The target is NapD from Xanthomonadales, a chaperone for periplasmic nitrate reductase; the sequence shown may be one domain of it. The site lies mostly on beta strands and mixes hydrophobic side chains with many acidic ones.

Target sequence: MSQPGDDELHIASFVIQHRIDAAEGLATAIAASPELELAIPGETRSVVLCESADRYAVMDRIEQLRAVPGVLNVLLVYHHAEPRDALEAEVEARPETNLAGVHP

Starting binder, a 119-residue nanobody: EVQLVESGGGVVQPGGSLRLSCAASGSDFSILLAYWYRQAAGIERELIATIRKLGITRYVDSVKGRFTISRDNSENTMYLQMNSLRAEDTGLYYCAALALVGGPIDDYWGQGTLVTVSS

The predicted pose of the binder on its target:
């Protein structure tokens, strides 16, 4: 999932509001996604961590979680991106042709 | 509020090892993600390792195989074991955490501990 050569590490957190009977299905969907972790499971409100080298993954995971039956809302409550290109330029050569400097 | 305090920095020869600790303290908090940054003089901070609440880790290529991040959730302490140290590892090492404290989720930062790798 997190592949070498992506240009940023994205760290996001979601608060998910859901029905009681959706908690198990939500946990299963999150466990199937290596970018996601069910950090604080709750009866009707759960906290999810998303950690990905792909900026589109945050939006894709929000849409995926909204589609889980019984999920009522997915709120993006934290998002930080660490620019990998700036960090790799400090002490080590980039492994490929500097394509990580091309912004999506 | 959560306070992070790093320790374990020092002067070490190339090829040596050092273990950094980061103690988190405060009232009723949960750390979702812990991480180590480093900063050499005149350079922007570099994220080098992360560890999730459930223990999954990530590393930048420059430290893979040499550094190990870990956490002890019962003592709210994170560690960075640094082996096979090189001169280019010299810098100020910061512990950071994404934490839930009451209602909000936010980042918390330590003040840093200095690592000098010198022959």
């Amino acid at each position: 999932m997190s592949q070498p050569g992506d240009d940023e590490l994205h760290i996001a957190s979601f608060v998910i509001q859901h029905r009681i009977d959706a908690a198990e299905g939500l946990a299963t969907a999150i466990a199937a996604s290596p970018e996601l972790e069910l950090a604080i499971p709750g009866e009707t409100r759960s906290v999810v961590l998303c950690e990905s080298a792909d900026r589109y993954a945050v939006m894709d995971r929000i849409e995926q979680l909204r589609a889980v039956p019984g999920v009522l809302n997915v709120l993006l409550v934290y998002h930080h991106a660490e620019p990998r290109d700036a960090l790799e330029a400090e002490v080590e050569a980039r492994p490929e042709t500097n394509l990580a400097g091309v912004h999506p | 509020e959560v306070q992070l305090v790093e320790s374990g920095g020092g002067v070490v020869q190339p090829g040596g090892s050092l273990r950094l600790s980061c103690a988190a303290s405060g009232s009723d908090f949960s750390i979702l993600l812990a991480y180590w940054y480093r900063q050499a003089a005149g350079i922007e901070r570099e994220l080098i390792a992360t560890i999730r609440k459930l223990g999954i880790t990530r590393y930048v290529d420059s430290v893979k195989g040499r550094f190990t991040i870990s956490r002890d959730n019962s003592e709210n302490t994170m560690y960075l074991q640094m082996n096979s140290l090189r001169a280019e590892d010299t810098g100020l090492y910061y512990c950071a955490a994404l934490a839930l404290v009451g209602g909000p989720i936010d980042d918390y930062w330590g003040q840093g501990t200095l690592v000098t790798v010198s022959s």

All structures and outcomes here are computed predictions, and none comes from an experiment. Numbering is sequential along each chain, with no antibody scheme applied. Each variant is made from, and compared with, the best design so far, called the template.

## R52N+K53Y

Would you expect R52N+K53Y, in CDR2, to help this binder engage the target?

Result: No, it is predicted to hinder engagement severely. In the template, binder R52 forms a salt bridge with target E51 and lies against E37 and L49, while binder K53 hydrogen-bonds to the target backbone at A39. The variant has no reliable pose. Removing two positive charges beside an acidic surface is a plausible cause, but their effects cannot be separated.

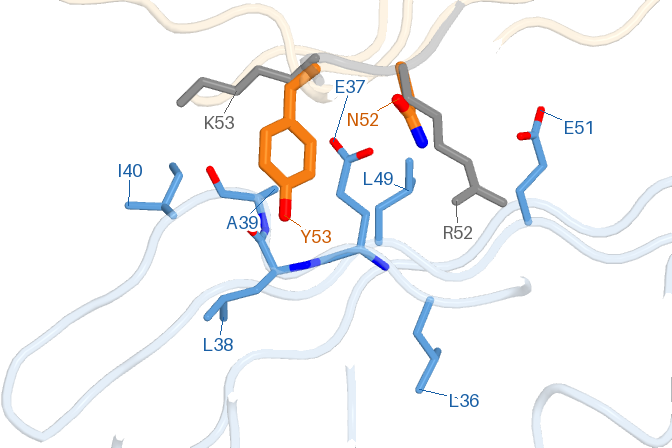
R52N+K53Y laid onto the template's pose near target E37, A39, L49 and E51, with old side chains gray, new ones orange and target residues blue. The close-ups each come from a single predicted structure, whose polar contacts are dashed; the text counts only contacts that most of the models share.

## R58E+D107E

Does the R58E+D107E variant gain or lose affinity for the target?

Result: It loses a great deal of predicted affinity. Binder R58 in CDR2 rests against target L9 and E51, and D107 in CDR3 hydrogen-bonds to target Y78. With both changed, the binder cannot be placed with confidence. Charge repulsion near target E51 may contribute, as may the longer side chain at 107.

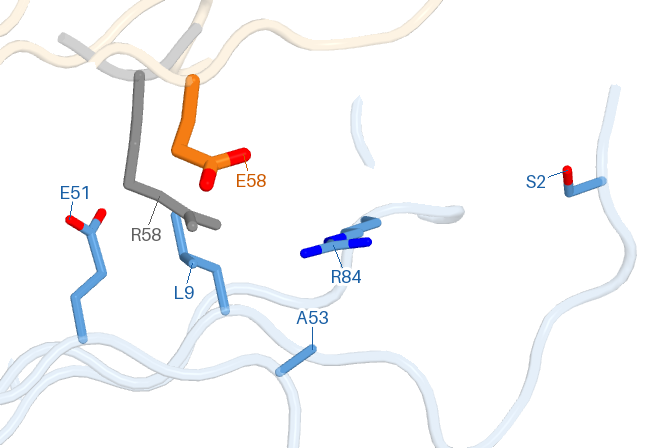
The R58E change, with target L9, E51 and R84.

## L100E

Is the L100E variant affinity-enhancing, affinity-reducing or neutral?

Result: Affinity-enhancing, by prediction. This CDR3 position keeps its contact with target I40 and adds a salt bridge to target R45, the likely source of the gain. Elsewhere, binder S30 meets target I40, and binder T57 and Y59 form backbone hydrogen bonds with target E90 and E88. This variant becomes the template.

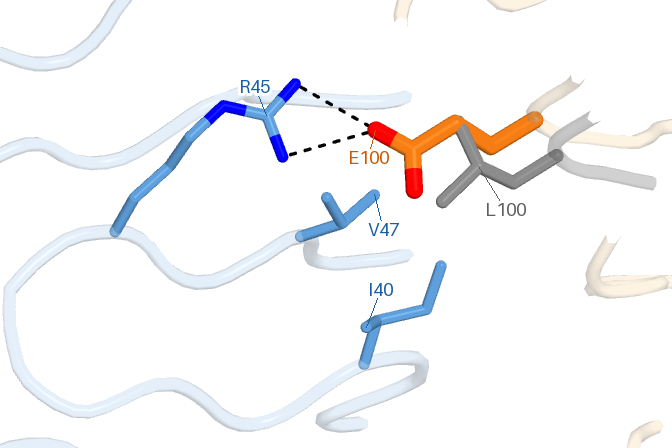
L100E, with target I40, R45 and V47.

## L54K

Should L54K, in CDR2, help the binder engage?

Result: No, predicted engagement seems unaffected. Both residues lie against target E37 and hydrogen-bond to it through their backbone. The lysine forms no salt bridge, and neighboring binder K53 loses its own backbone bond to E37. The template keeps L54.

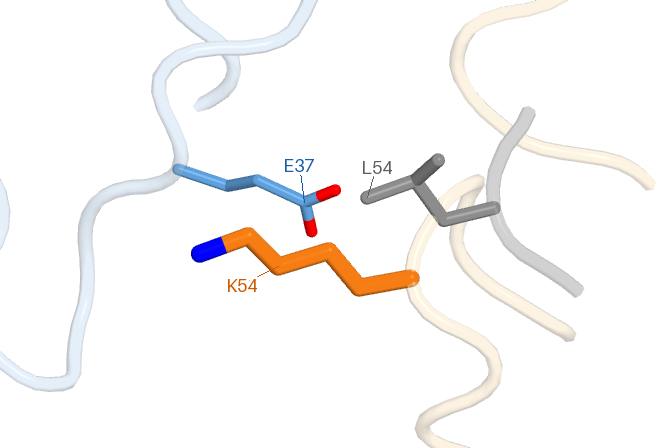
L54K beside target E37.

## R58E

Does R58E alone gain or lose affinity?

Result: It loses predicted affinity heavily. In this template, binder R58 pairs with target E51, hydrogen-bonds to the backbone of L87, and touches L9, E88 and A89. Glutamate leaves no dependable pose, probably because it puts negative charge among acidic residues. This change could account for the earlier loss with R58E+D107E, so the effect of D107E remains unknown.

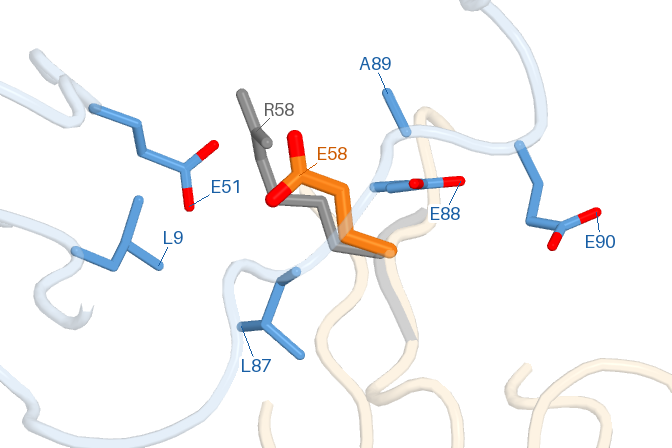
R58E laid onto the template's pose, with target L9, E51, L87 and E88.

## L32S

How would you classify L32S, in CDR1: enhancing, reducing or neutral?

Result: Strongly affinity-reducing, as modelled. Binder L32 sits against target A39 and V47, and the serine variant has no convincing placement. A small polar side chain presumably leaves this hydrophobic patch uncovered.

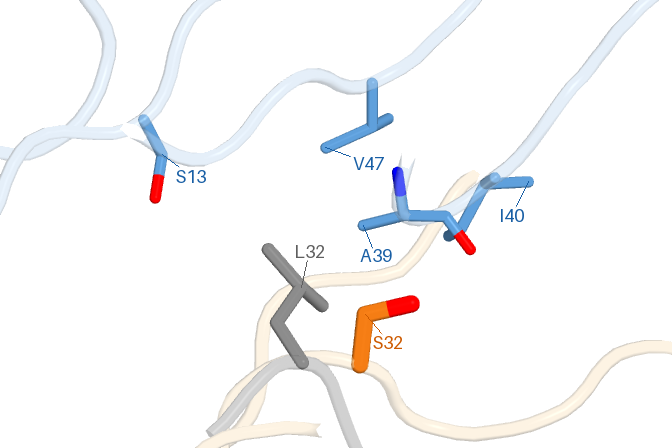
L32S, with target A39, I40 and V47.

## L98H

Would you expect L98H, in CDR3, to aid engagement?

Result: No, it is expected to hinder it. Histidine keeps the leucine's contact with target Y78 and adds a hydrogen bond to S13. However, among other shifts, binder I105 trades target V47 for S13, and binder R52 loses a salt bridge to target E37. The new bond may not repay these losses.

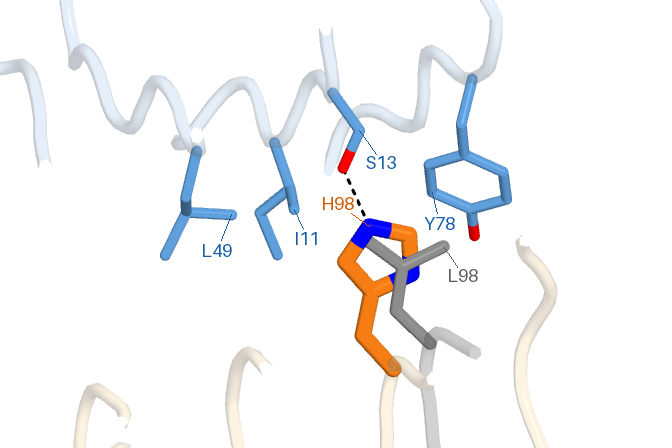
L98H, with target I11, S13, L49 and Y78.

## Y59A

Does Y59A, in CDR2, raise or lower affinity?

Result: Neither; predicted affinity is about the same. Binder Y59 lies against target E90 and pairs backbone to backbone with E88, whereas alanine only grazes target residues 86 to 88. The contacts do not explain why this costs so little. Y59 stays.

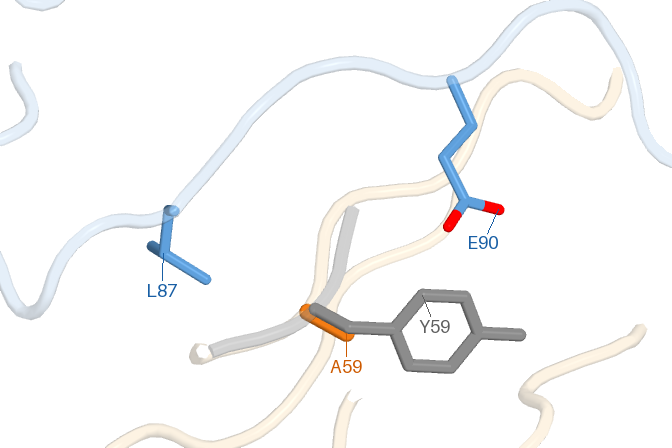
Y59A, with target L87 and E90.

## S30R

Is S30R, in CDR1, enhancing, reducing or neutral for affinity?

Result: Neutral, by prediction. Arginine touches target I40 as serine does, and its charge finds no partner. Binder Y59 loses contact with target E90, with little apparent effect. The template is unchanged.

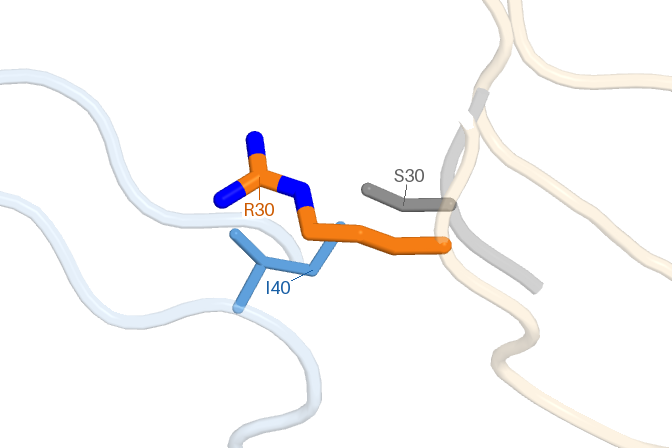
S30R beside target I40.

## K53H

Should K53H help the binder engage the target?

Result: No, it is predicted to hinder engagement. The backbone hydrogen bond to target E37 survives, but the side chain's bond to the backbone of target A39 is lost. Histidine is probably too short to replace lysine here, and a new contact between binder I105 and target S13 does not appear to compensate.

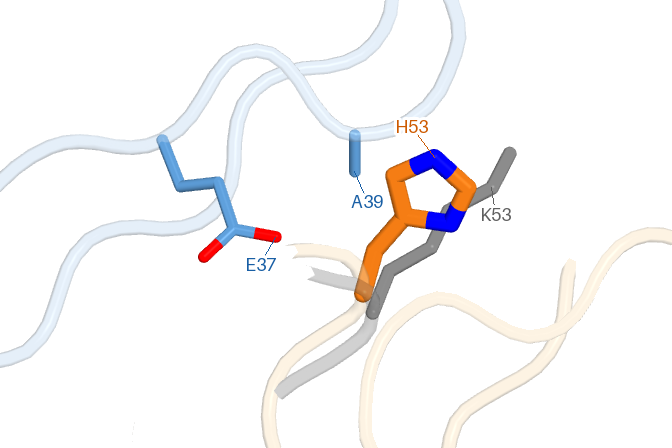
K53H, with target E37 and A39.

## L32Y

Does the L32Y variant gain or lose affinity?

Result: Its computed affinity falls sharply. Leucine fits against target A39 and V47, while tyrosine yields no trustworthy pose. Since serine also fares badly, the patch seems to need a hydrophobic side chain of moderate size.

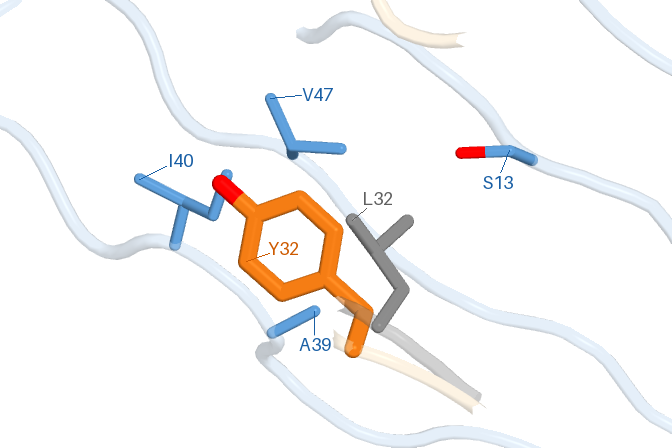
L32Y laid onto the template's pose, with target S13, A39, I40 and V47.

## R52H

How would you classify R52H: enhancing, reducing or neutral?

Result: Strongly affinity-reducing in the prediction. Binder R52 bridges target E37 and E51, hydrogen-bonds to the backbone of P34 and rests on L49. With histidine, no bound arrangement is reliable. This shorter, mostly uncharged residue, like the asparagine tried earlier, probably cannot span both acids.

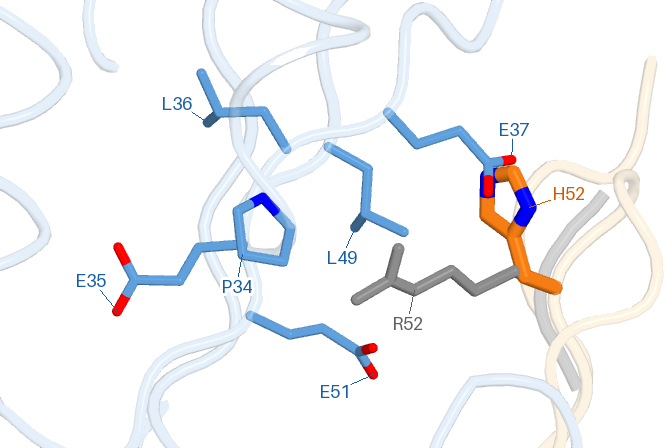
R52H laid onto the template's pose, with target P34, E37, L49 and E51.

## S30T

Would you expect S30T to help engagement?

Result: Yes, it is predicted to help. Both residues touch target I40, so no new partner explains the gain. Threonine's extra methyl group may fit that side chain more snugly than serine or the long, flexible arginine does. S30T joins L100E in the template.

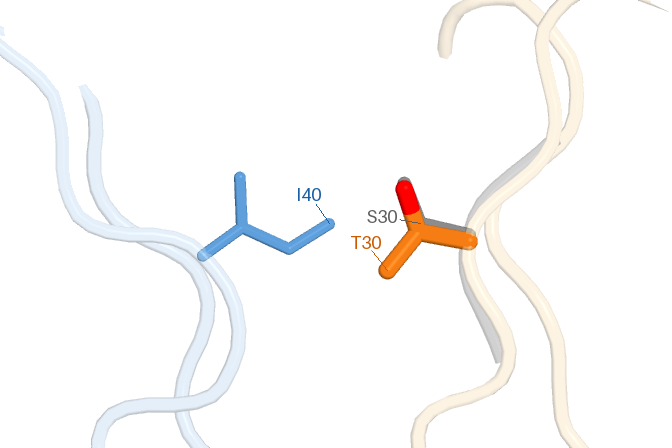
S30T beside target I40, with the previous binder laid onto the new pose.

## I31V

Does I31V, in CDR1, gain or lose affinity?

Result: Neither; modelled affinity is essentially unchanged. Neither residue makes a consistent contact with the target, which probably explains why trimming one carbon matters little. The template keeps I31.

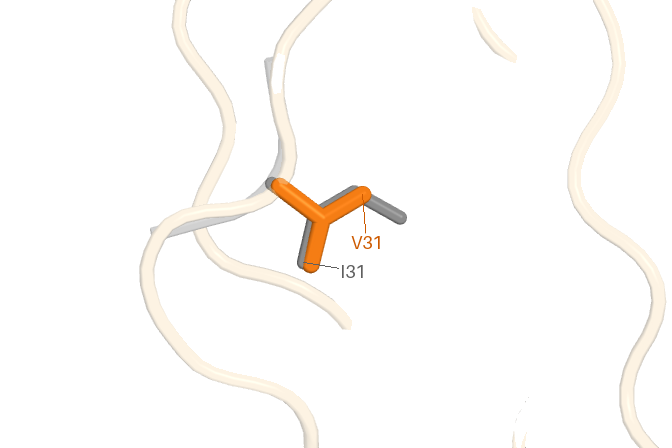
I31V, with the template laid onto the new pose and no target residue near enough to draw.

## E100L

Is the E100L variant enhancing, reducing or neutral?

Result: Affinity-reducing, as computed. Leucine still touches target I40 but gives up the salt bridge to target R45, and binder L32 shifts from target A39 to I40. This reversal supports the inference that the charge pair is what favors E100, which stays.

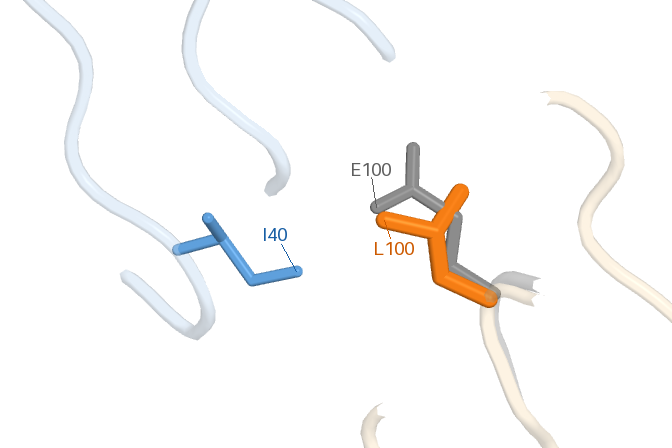
E100L beside target I40, with the template laid onto the new pose.

## T30I+L54S

Should T30I+L54S help this binder engage?

Result: Yes, the pair is expected to help. Binder I30 offers target I40 a more hydrophobic partner. Binder S54 keeps the backbone bond to target E37 and replaces leucine's packing with a side-chain hydrogen bond, while binder R58 gains packing against target E51. Either change could be responsible, as neither is tested alone. Both enter the template.

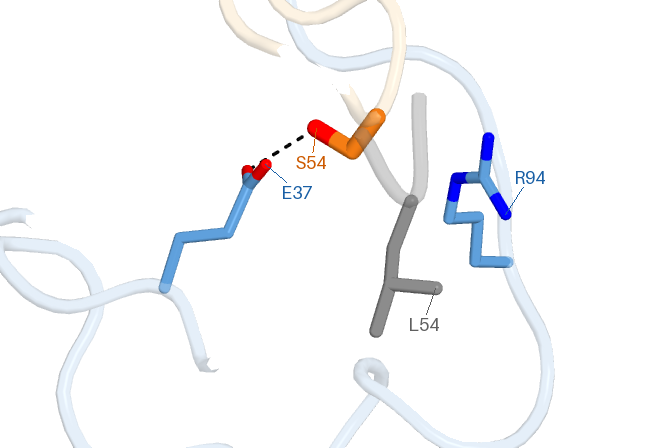
The L54S change, with target E37 and R94.

## T57N

Does T57N, in CDR2, raise or lower affinity?

Result: Neither; predicted affinity holds about level. Binder T57 shares a backbone hydrogen bond with target E90, while asparagine only brushes target residues 88 to 90. Packing against target E51 passes from binder R58 to L33. As with Y59A, loosening this edge seems tolerable. T57 stays.

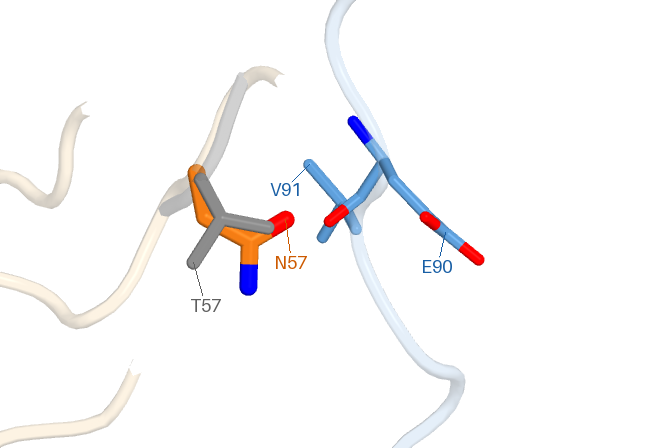
T57N, with target E90 and V91.

## L33H

How would you classify L33H, in CDR1: enhancing, reducing or neutral?

Result: Strongly affinity-reducing, by prediction. Binder L33 contacts target I11 and L49, but histidine retains only I11. Other contacts rearrange too: binder R52 loses its bond to target P34, and binder Y37 its packing against target E82. A polar ring probably suits this hydrophobic spot poorly and unsettles the wider fit.

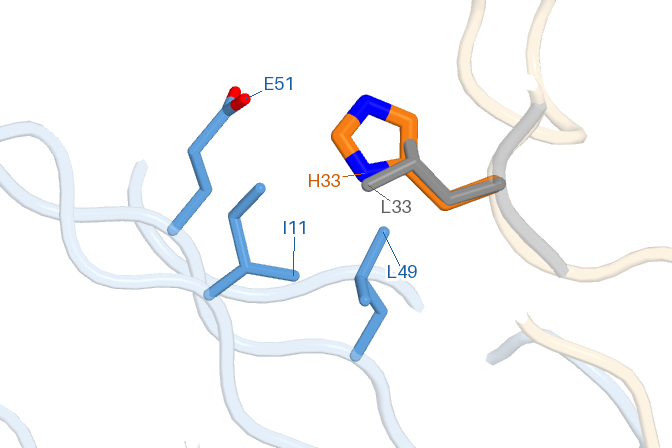
L33H, with target I11, L49 and E51.

## G103W

Would you expect G103W, in CDR3, to help engagement?

Result: No, it is predicted to hinder it. Tryptophan adds packing against target V15 and R45, but glycine's backbone hydrogen bond to that arginine disappears. The loop may need glycine's small size or flexibility to make the bond. G103 stays.

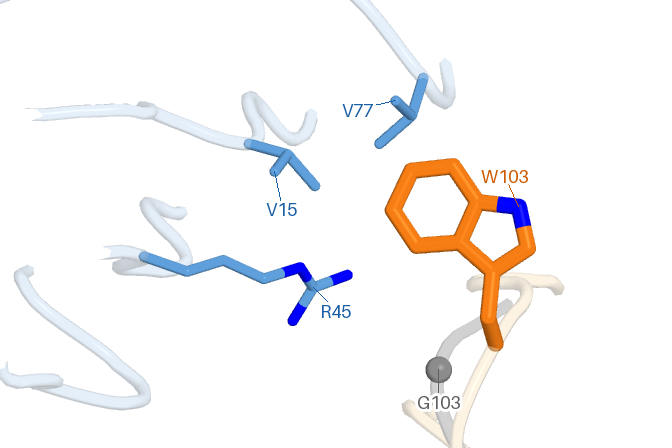
G103W, with target V15, R45 and V77.

## What the predictions favor

The best design carries T30I+L54S on top of the earlier accepted changes, making it S30I+L54S+L100E relative to the start. It is predicted to bind far better than the starting design, with a confidently modelled interface.

Its sequence: EVQLVESGGGVVQPGGSLRLSCAASGSDFIILLAYWYRQAAGIERELIATIRKSGITRYVDSVKGRFTISRDNSENTMYLQMNSLRAEDTGLYYCAALAEVGGPIDDYWGQGTLVTVSS

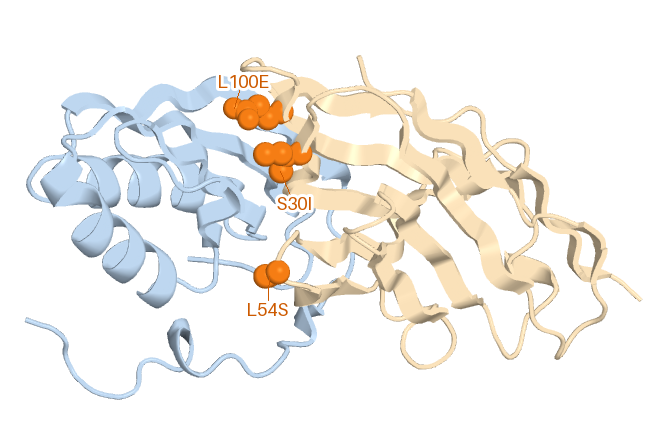
The whole complex, with the target pale blue, the binder pale orange, and binder I30, S54 and E100 as orange spheres.

The predictions favor a hydrophobic CDR1 beside a positively charged CDR2. Leucines at binder positions 32 and 33 cover the target's strand surface around A39, I11 and L49. Arginine at 52 pairs with target E37 and E51, arginine at 58 lies between target E51 and residues 87 to 89, and lysine at 53 reaches the target backbone.

Around this core, they favor glutamate at binder position 100 and glycine at 103, both engaging target R45, and leucine at 98 against target Y78. A beta-branched residue at 30 suits target I40, while serine at 54 is supported only together with I30. Binder positions 31, 57 and 59 tolerate the changes tried.

The predictions argue against an acidic residue at binder position 58, shorter uncharged replacements at 52 or 53, serine or tyrosine at 32, histidine at 33 or 98, and tryptophan at 103. An added contact appears to be poor value here when it displaces an existing salt bridge or backbone bond.